The target is an HPr family phosphocarrier protein from Butyrivibrio: MKQVSVLLDSVEKIRSFVDIIEKSEADADLSQGSRHVDAKSLFGALSIVSNSPARLRIYGDEDATNALIKEIEQFMVV

The starting binder is a nanobody, numbered sequentially along its chain: QVQLVESGGGSVQAGGSLRLSCVASGDILSIAVLGWFRQAPGKEREGVAALFTGDGSPYYADSVKGRFTVSLDNAKNTVYLQMNSLKPEDTALYYCAAWARVTLPSGGLILINYWGQGTQVTVSA

The target's site includes helix residues Val11, Arg15, Leu42, Phe43 and Leu46, and loop residues Val49 and Asn51. All structures and outcomes here come from model predictions, not experiments. Each variant is built on, and compared with, the best design so far, called the parent.

What happens on changing leucine 111 to tyrosine in the binder's CDR3?

Prediction: The variant scores above the start and becomes the parent. Leucine touches the target's Leu46 and Val49; tyrosine keeps Val49 and trades Leu46 for Ser10 and Val11. The binder's Tyr59 also reaches target Arg15, and its Arg101 forms a salt bridge with target Glu12. The gain may owe as much to these shifts as to the ring itself.

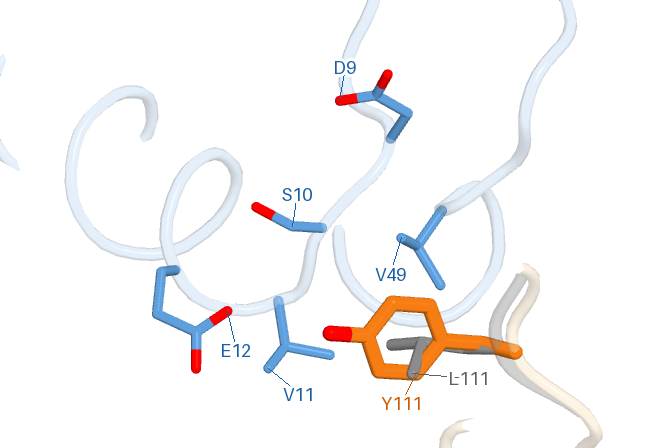
Leucine 111 to tyrosine near target Ser10, Val11 and Val49, with the old binder laid onto the new pose (old side chain gray, new orange, target residues blue). Here and below, any dashes link polar atoms that lie close in one sampled model; some don't hold up in repeat predictions, and the text doesn't count them.

How do valine 33 to aspartate (CDR1), tyrosine 59 to glutamine (CDR2) and tryptophan 99 to valine (CDR3) fare together?

Prediction: They are expected to weaken binding greatly, so the parent stays. No reliable pose emerges. The original residues cover the target's Val11, Arg15, Leu42 and Leu46, so removing two aromatic rings and adding a charge plausibly undoes the hydrophobic core.

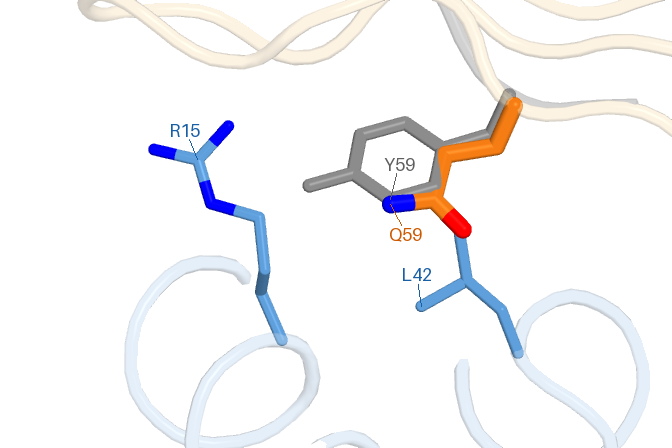
Tyrosine 59 to glutamine, laid onto the parent's pose beside target Arg15 and Leu42.

What about aspartate 55 to serine (CDR2), with leucine 109 to glutamine and tyrosine 111 to leucine (CDR3)?

Prediction: This variant scores below the parent and is dropped. Position 55 makes no lasting contact either way. The backbone hydrogen bond from 109 moves from target Asn51 to Ser50, and Leu111 touches only Val11, giving up Ser10 and Val49. That reduced coverage may contribute.

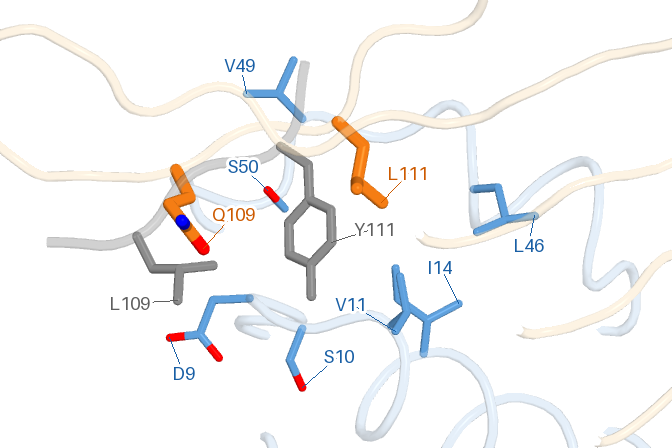
Tyrosine 111 to leucine and leucine 109 to glutamine, with target Val11, Val49 and Ser50.

What follows from serine 57 to alanine in CDR2 and leucine 109 to proline?

Prediction: The pair is predicted to stabilize the complex and is kept. Position 57 still only grazes target Arg15, and the backbone of 109 still bonds to target Asn51, so these contacts do not explain the gain. Elsewhere, the binder's Tyr59 adds a hydrogen bond to target Asp19.

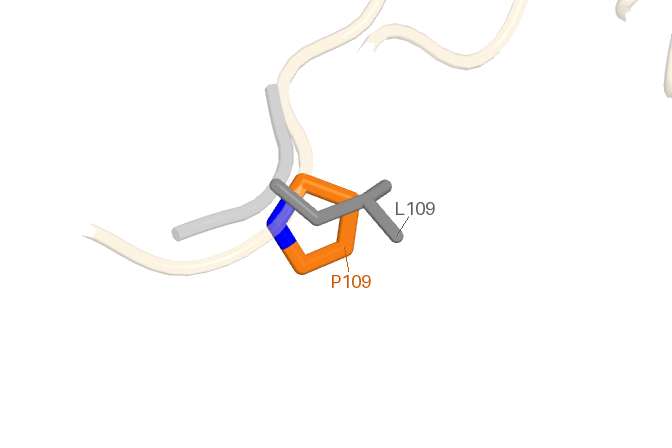
Leucine 109 to proline, with no target residue close enough to draw.

How does the design respond to valine 33 to methionine and, in CDR2, phenylalanine 52 to glutamine?

Prediction: The replacements are predicted to be very harmful and are discarded. The complex has no dependable pose. Valine lies against the target's Val11 and Leu46, and phenylalanine spans Val11, Arg15 and Leu42. A longer chain at 33 may crowd this patch, while a polar amide at 52 may cover it poorly.

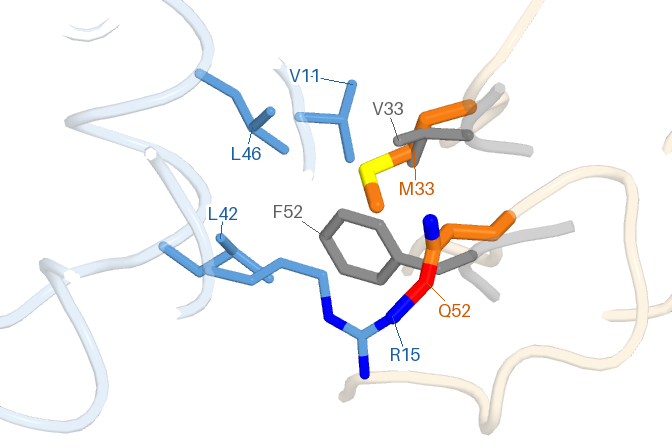
Phenylalanine 52 to glutamine and valine 33 to methionine, with target Val11, Arg15, Leu42 and Leu46.

What is the effect of valine 33 to threonine with arginine 101 to lysine in CDR3?

Prediction: The variant scores far below the parent, which stands. Threonine loses the target's Leu46 and hardly reaches Val11, and lysine lacks arginine's salt bridge to Glu12. The binder's Tyr59 also shifts from target Arg15 and Asp19 toward Phe43. Although threonine resembles valine in shape, its hydroxyl may suit these nonpolar neighbors poorly.

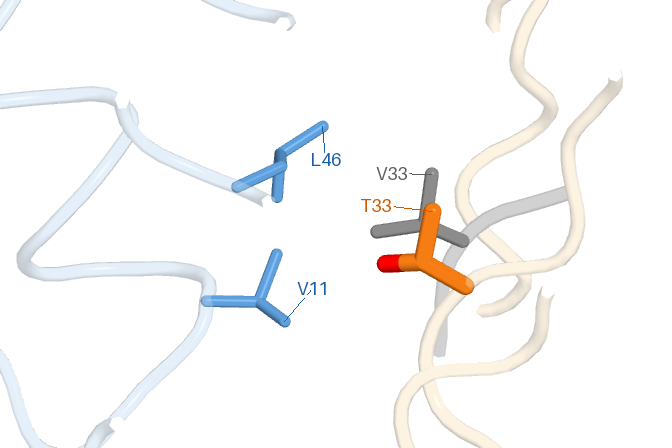
Valine 33 to threonine beside target Val11 and Leu46.

What do aspartate 55 to asparagine and proline 109 to leucine do?

Prediction: Binding is predicted to weaken, and neither is kept. In this parent, Asp55 forms a salt bridge with target Arg15, which neutral asparagine cannot replace. Position 109 keeps its backbone bond to target Asn51, while the binder's Val33 loses target Leu46. The missing charge is a plausible cause, though it is not tested alone.

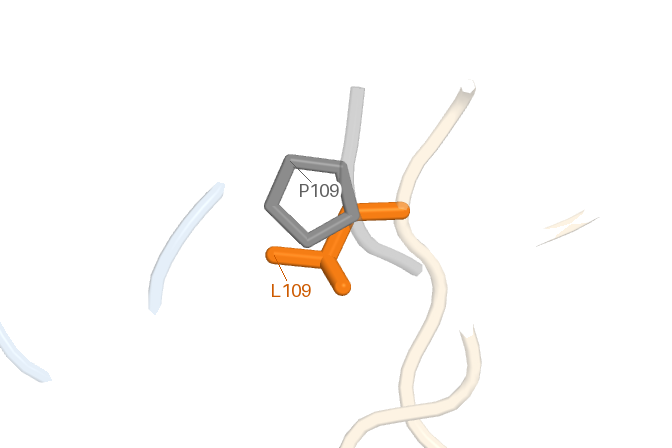
Proline 109 to leucine, with no target residue near enough to show.

How does isoleucine 28 to threonine (CDR1) fare alongside glycine 108 to glutamate and isoleucine 110 to valine (CDR3)?

Prediction: The trio is predicted to strengthen binding and carries forward. Where glycine makes no lasting contact, glutamate rests against target Asn51 and hydrogen bonds to it, a natural pairing of carboxylate and amide. Position 28 stays out of contact and 110 still only brushes Asn51. The new bond may account for the gain, which comes despite binder Tyr59 losing target Asp19.

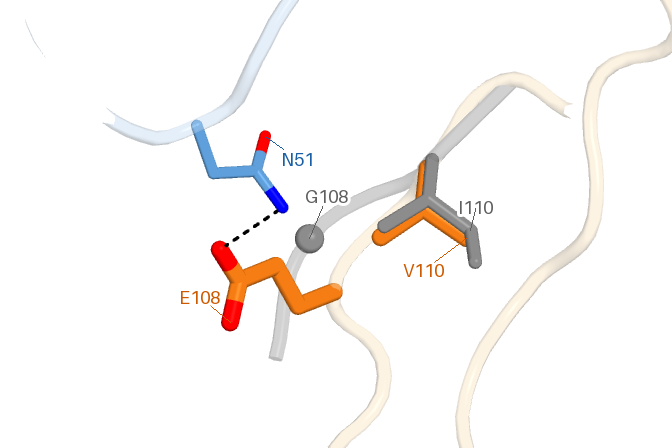
Glycine 108 to glutamate and isoleucine 110 to valine near target Asn51.

What happens with tyrosine 59 to tryptophan alone?

Prediction: It is predicted to destabilize the complex severely and is rejected. The ring keeps target Leu42 but exchanges Arg15 for Phe43. The binder's Val33 loses target Leu46, and its Trp99 loses both Val11 and a hydrogen bond to the Leu46 backbone. The bulkier ring seems to push the core out of register.

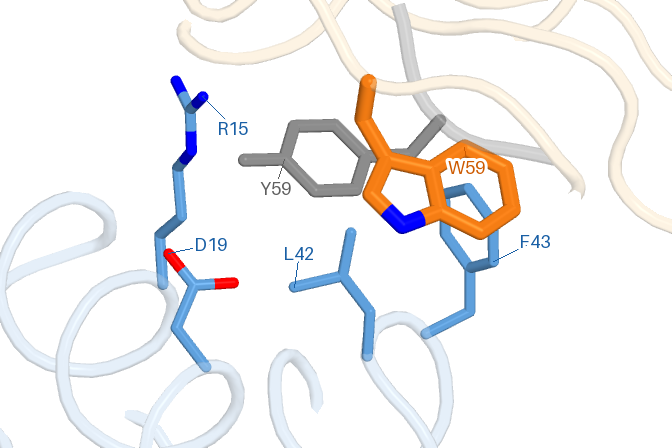
Tyrosine 59 to tryptophan among target Arg15, Asp19, Leu42 and Phe43.

What comes of glycine 54 to serine and proline 58 to alanine, both in CDR2?

Prediction: The variant scores above the parent and takes its place. Serine's hydroxyl offers a hydrogen bond to target Glu12, where glycine has no lasting contact. Position 58 remains out of contact, but neighboring Tyr59 gains a hydrogen bond to target Arg15. A better match to this charged edge probably helps.

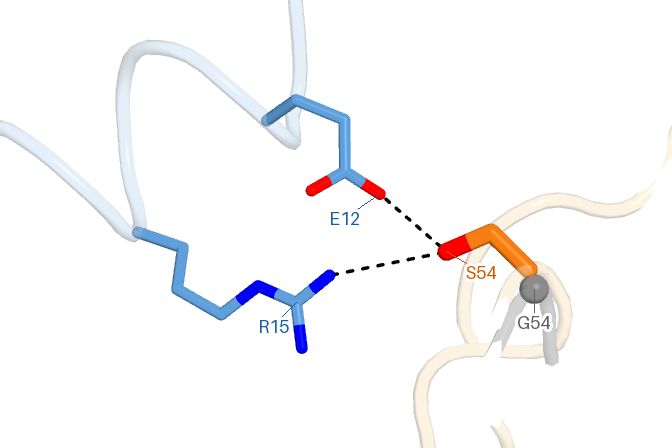
Glycine 54 to serine beside target Glu12 and Arg15.

How do alanine 32 to glutamine (CDR1), alanine 50 to leucine (CDR2) and tyrosine 111 to threonine perform?

Prediction: Together they are predicted to be helpful, and all are kept. Gln32 settles against target Val11, which alanine only grazes. Leu50 extends a faint touch on Phe43 into packing against Leu42, Phe43 and Leu46. Thr111 retains only Val49, and the binder's Arg101 bonds to the backbone of target Asp9. Filling the hydrophobic patch may outweigh the lost tyrosine contacts.

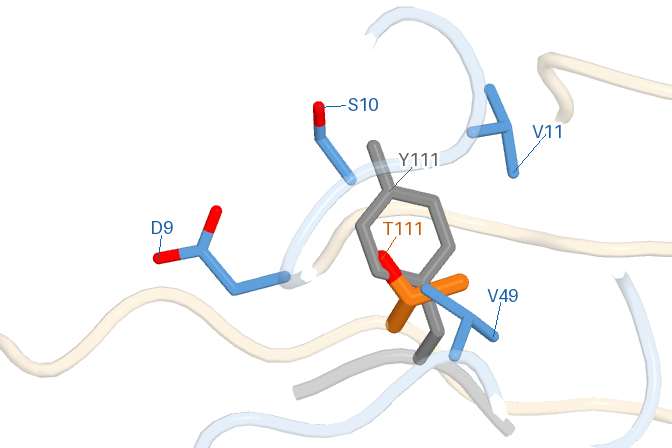
Tyrosine 111 to threonine near target Asp9, Ser10, Val11 and Val49.

What about phenylalanine 52 to tyrosine with arginine 101 to lysine?

Prediction: The pair is predicted to be harmless but no better, so the parent remains. Tyrosine keeps target Val11 and Arg15, trades Leu42 for Glu12 and bonds to the Val11 backbone. Lysine loses the bond to target Asp9. The effects may cancel, or both may be small.

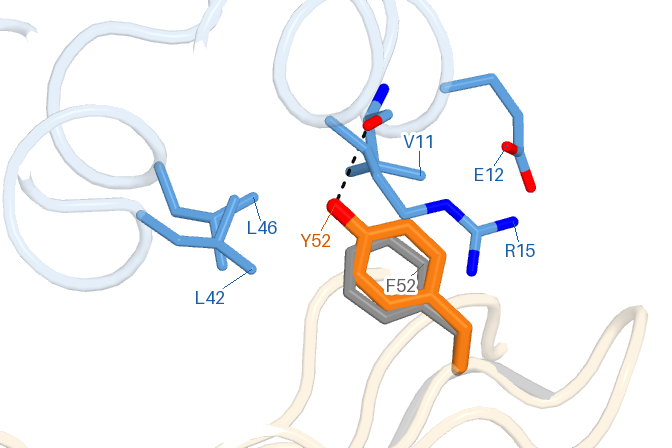
Phenylalanine 52 to tyrosine with target Val11, Glu12, Arg15 and Leu42.

What results from phenylalanine 52 to isoleucine, serine 54 to aspartate and proline 109 to tyrosine?

Prediction: Modelled binding weakens sharply, and the variant is set aside. Isoleucine keeps target Arg15 but loses Val11 and Leu42. Aspartate forfeits serine's hydrogen bonds to Glu12 and Arg15, perhaps repelled by the glutamate, and Tyr109 loses the backbone bond to Asn51. Any of these losses could matter.

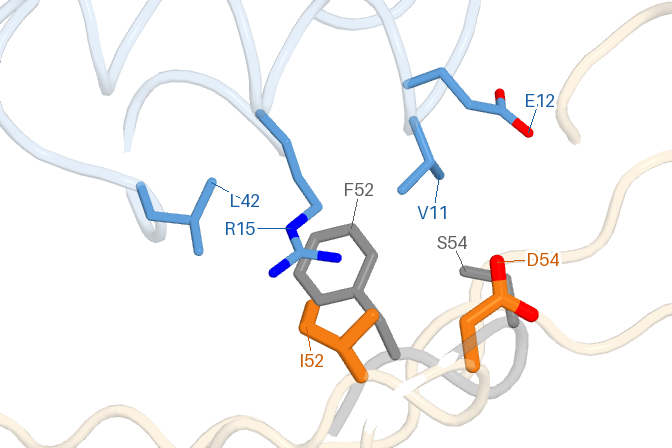
Phenylalanine 52 to isoleucine and serine 54 to aspartate, with target Val11, Glu12, Arg15 and Leu42.

How does leucine 50 to valine combine with phenylalanine 52 to glutamine?

Prediction: This variant falls far below the parent in score and is dropped. Both positions lose target Leu42, and 52 also loses Val11. The binder's Ser54 and Pro109 lose their hydrogen bonds too, suggesting that a thinner core unsettles the rim.

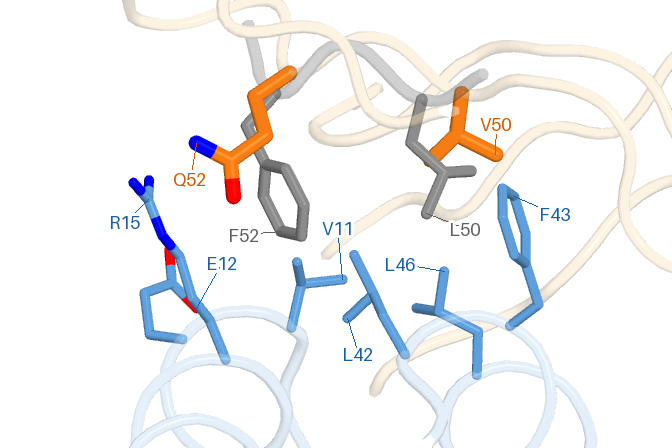
Leucine 50 to valine and phenylalanine 52 to glutamine, with target Val11, Arg15, Leu42, Phe43 and Leu46.

What is expected from glutamine 32 to leucine, leucine 50 to alanine and proline 109 to glutamine?

Prediction: The set is predicted to be harmful and is not kept. Position 32 still touches target Val11, and 109 still bonds to Asn51. Alanine at 50, however, gives up Leu42 and Leu46 and scarcely reaches Phe43, making lost packing the likeliest explanation.

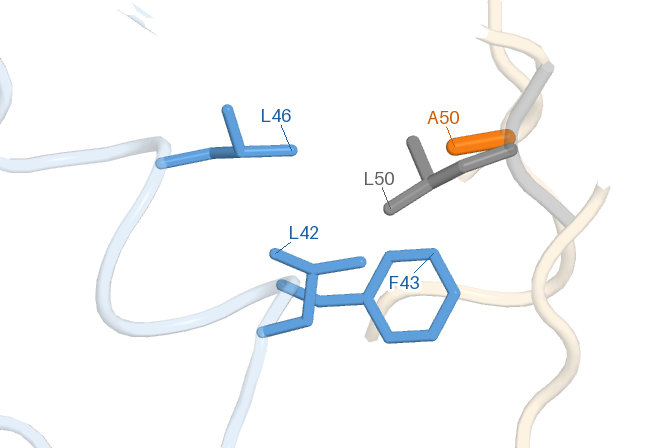
Leucine 50 to alanine facing target Leu42, Phe43 and Leu46.

What do phenylalanine 52 to tryptophan, aspartate 55 to glutamate and arginine 101 to valine produce?

Prediction: They are predicted to destabilize the complex greatly, leaving the parent in place. Glutamate preserves the salt bridge to target Arg15, but tryptophan loses Val11 and valine loses Asp9. The hydrogen bonds from binder Ser54 and Tyr59 also disappear, perhaps because larger side chains displace CDR2.

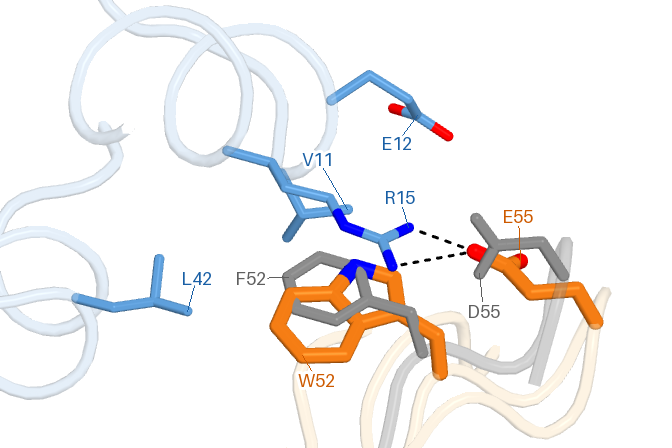
Phenylalanine 52 to tryptophan and aspartate 55 to glutamate, with target Val11, Glu12, Arg15 and Leu42.

How do alanine 57 to glycine and proline 109 to glutamine fare?

Prediction: The variant scores about level with the parent, which is retained. Position 57 still just brushes target Arg15, and 109 keeps its bond to Asn51. That bond uses the binder's backbone, which may explain why proline is dispensable here.

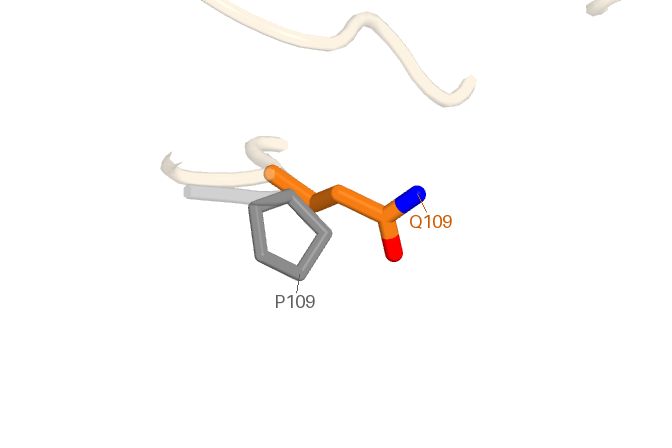
Proline 109 to glutamine, with no target residue within drawing range.

The best design is the variant that introduces Gln32, Leu50 and Thr111, and it also carries Thr28, Ser54, Ala57, Ala58, Glu108, Pro109 and Val110. It scores far above the start, with a confidently modelled interface: QVQLVESGGGSVQAGGSLRLSCVASGDTLSIQVLGWFRQAPGKEREGVALLFTSDGAAYYADSVKGRFTVSLDNAKNTVYLQMNSLKPEDTALYYCAAWARVTLPSGEPVTINYWGQGTQVTVSA

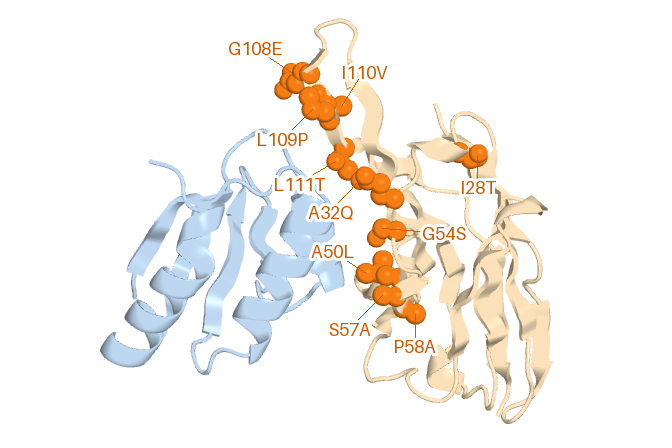
The whole final complex, with the target pale blue, the binder pale orange and side chains that differ from the start as orange spheres.

The predictions favor a snug hydrophobic core over the target's Val11, Leu42, Phe43 and Leu46. On the binder, that means valine at 33, leucine at 50, phenylalanine or perhaps tyrosine at 52, tyrosine at 59 and tryptophan at 99, supported by framework Phe37.

Around this core they favor polar partners: the binder's Ser54 for target Glu12 and Arg15, Asp55 for Arg15, and Glu108 and the backbone of 109 for Asn51. Binder position 111 keeps contact with target Val49 but need not be aromatic.

They disfavor tryptophan at binder position 59 most directly. Combined replacements also argue against polar or longer side chains at 33, smaller ones at 50, glutamine, isoleucine or tryptophan at 52, an acid at 54 and loss of the charge at 55.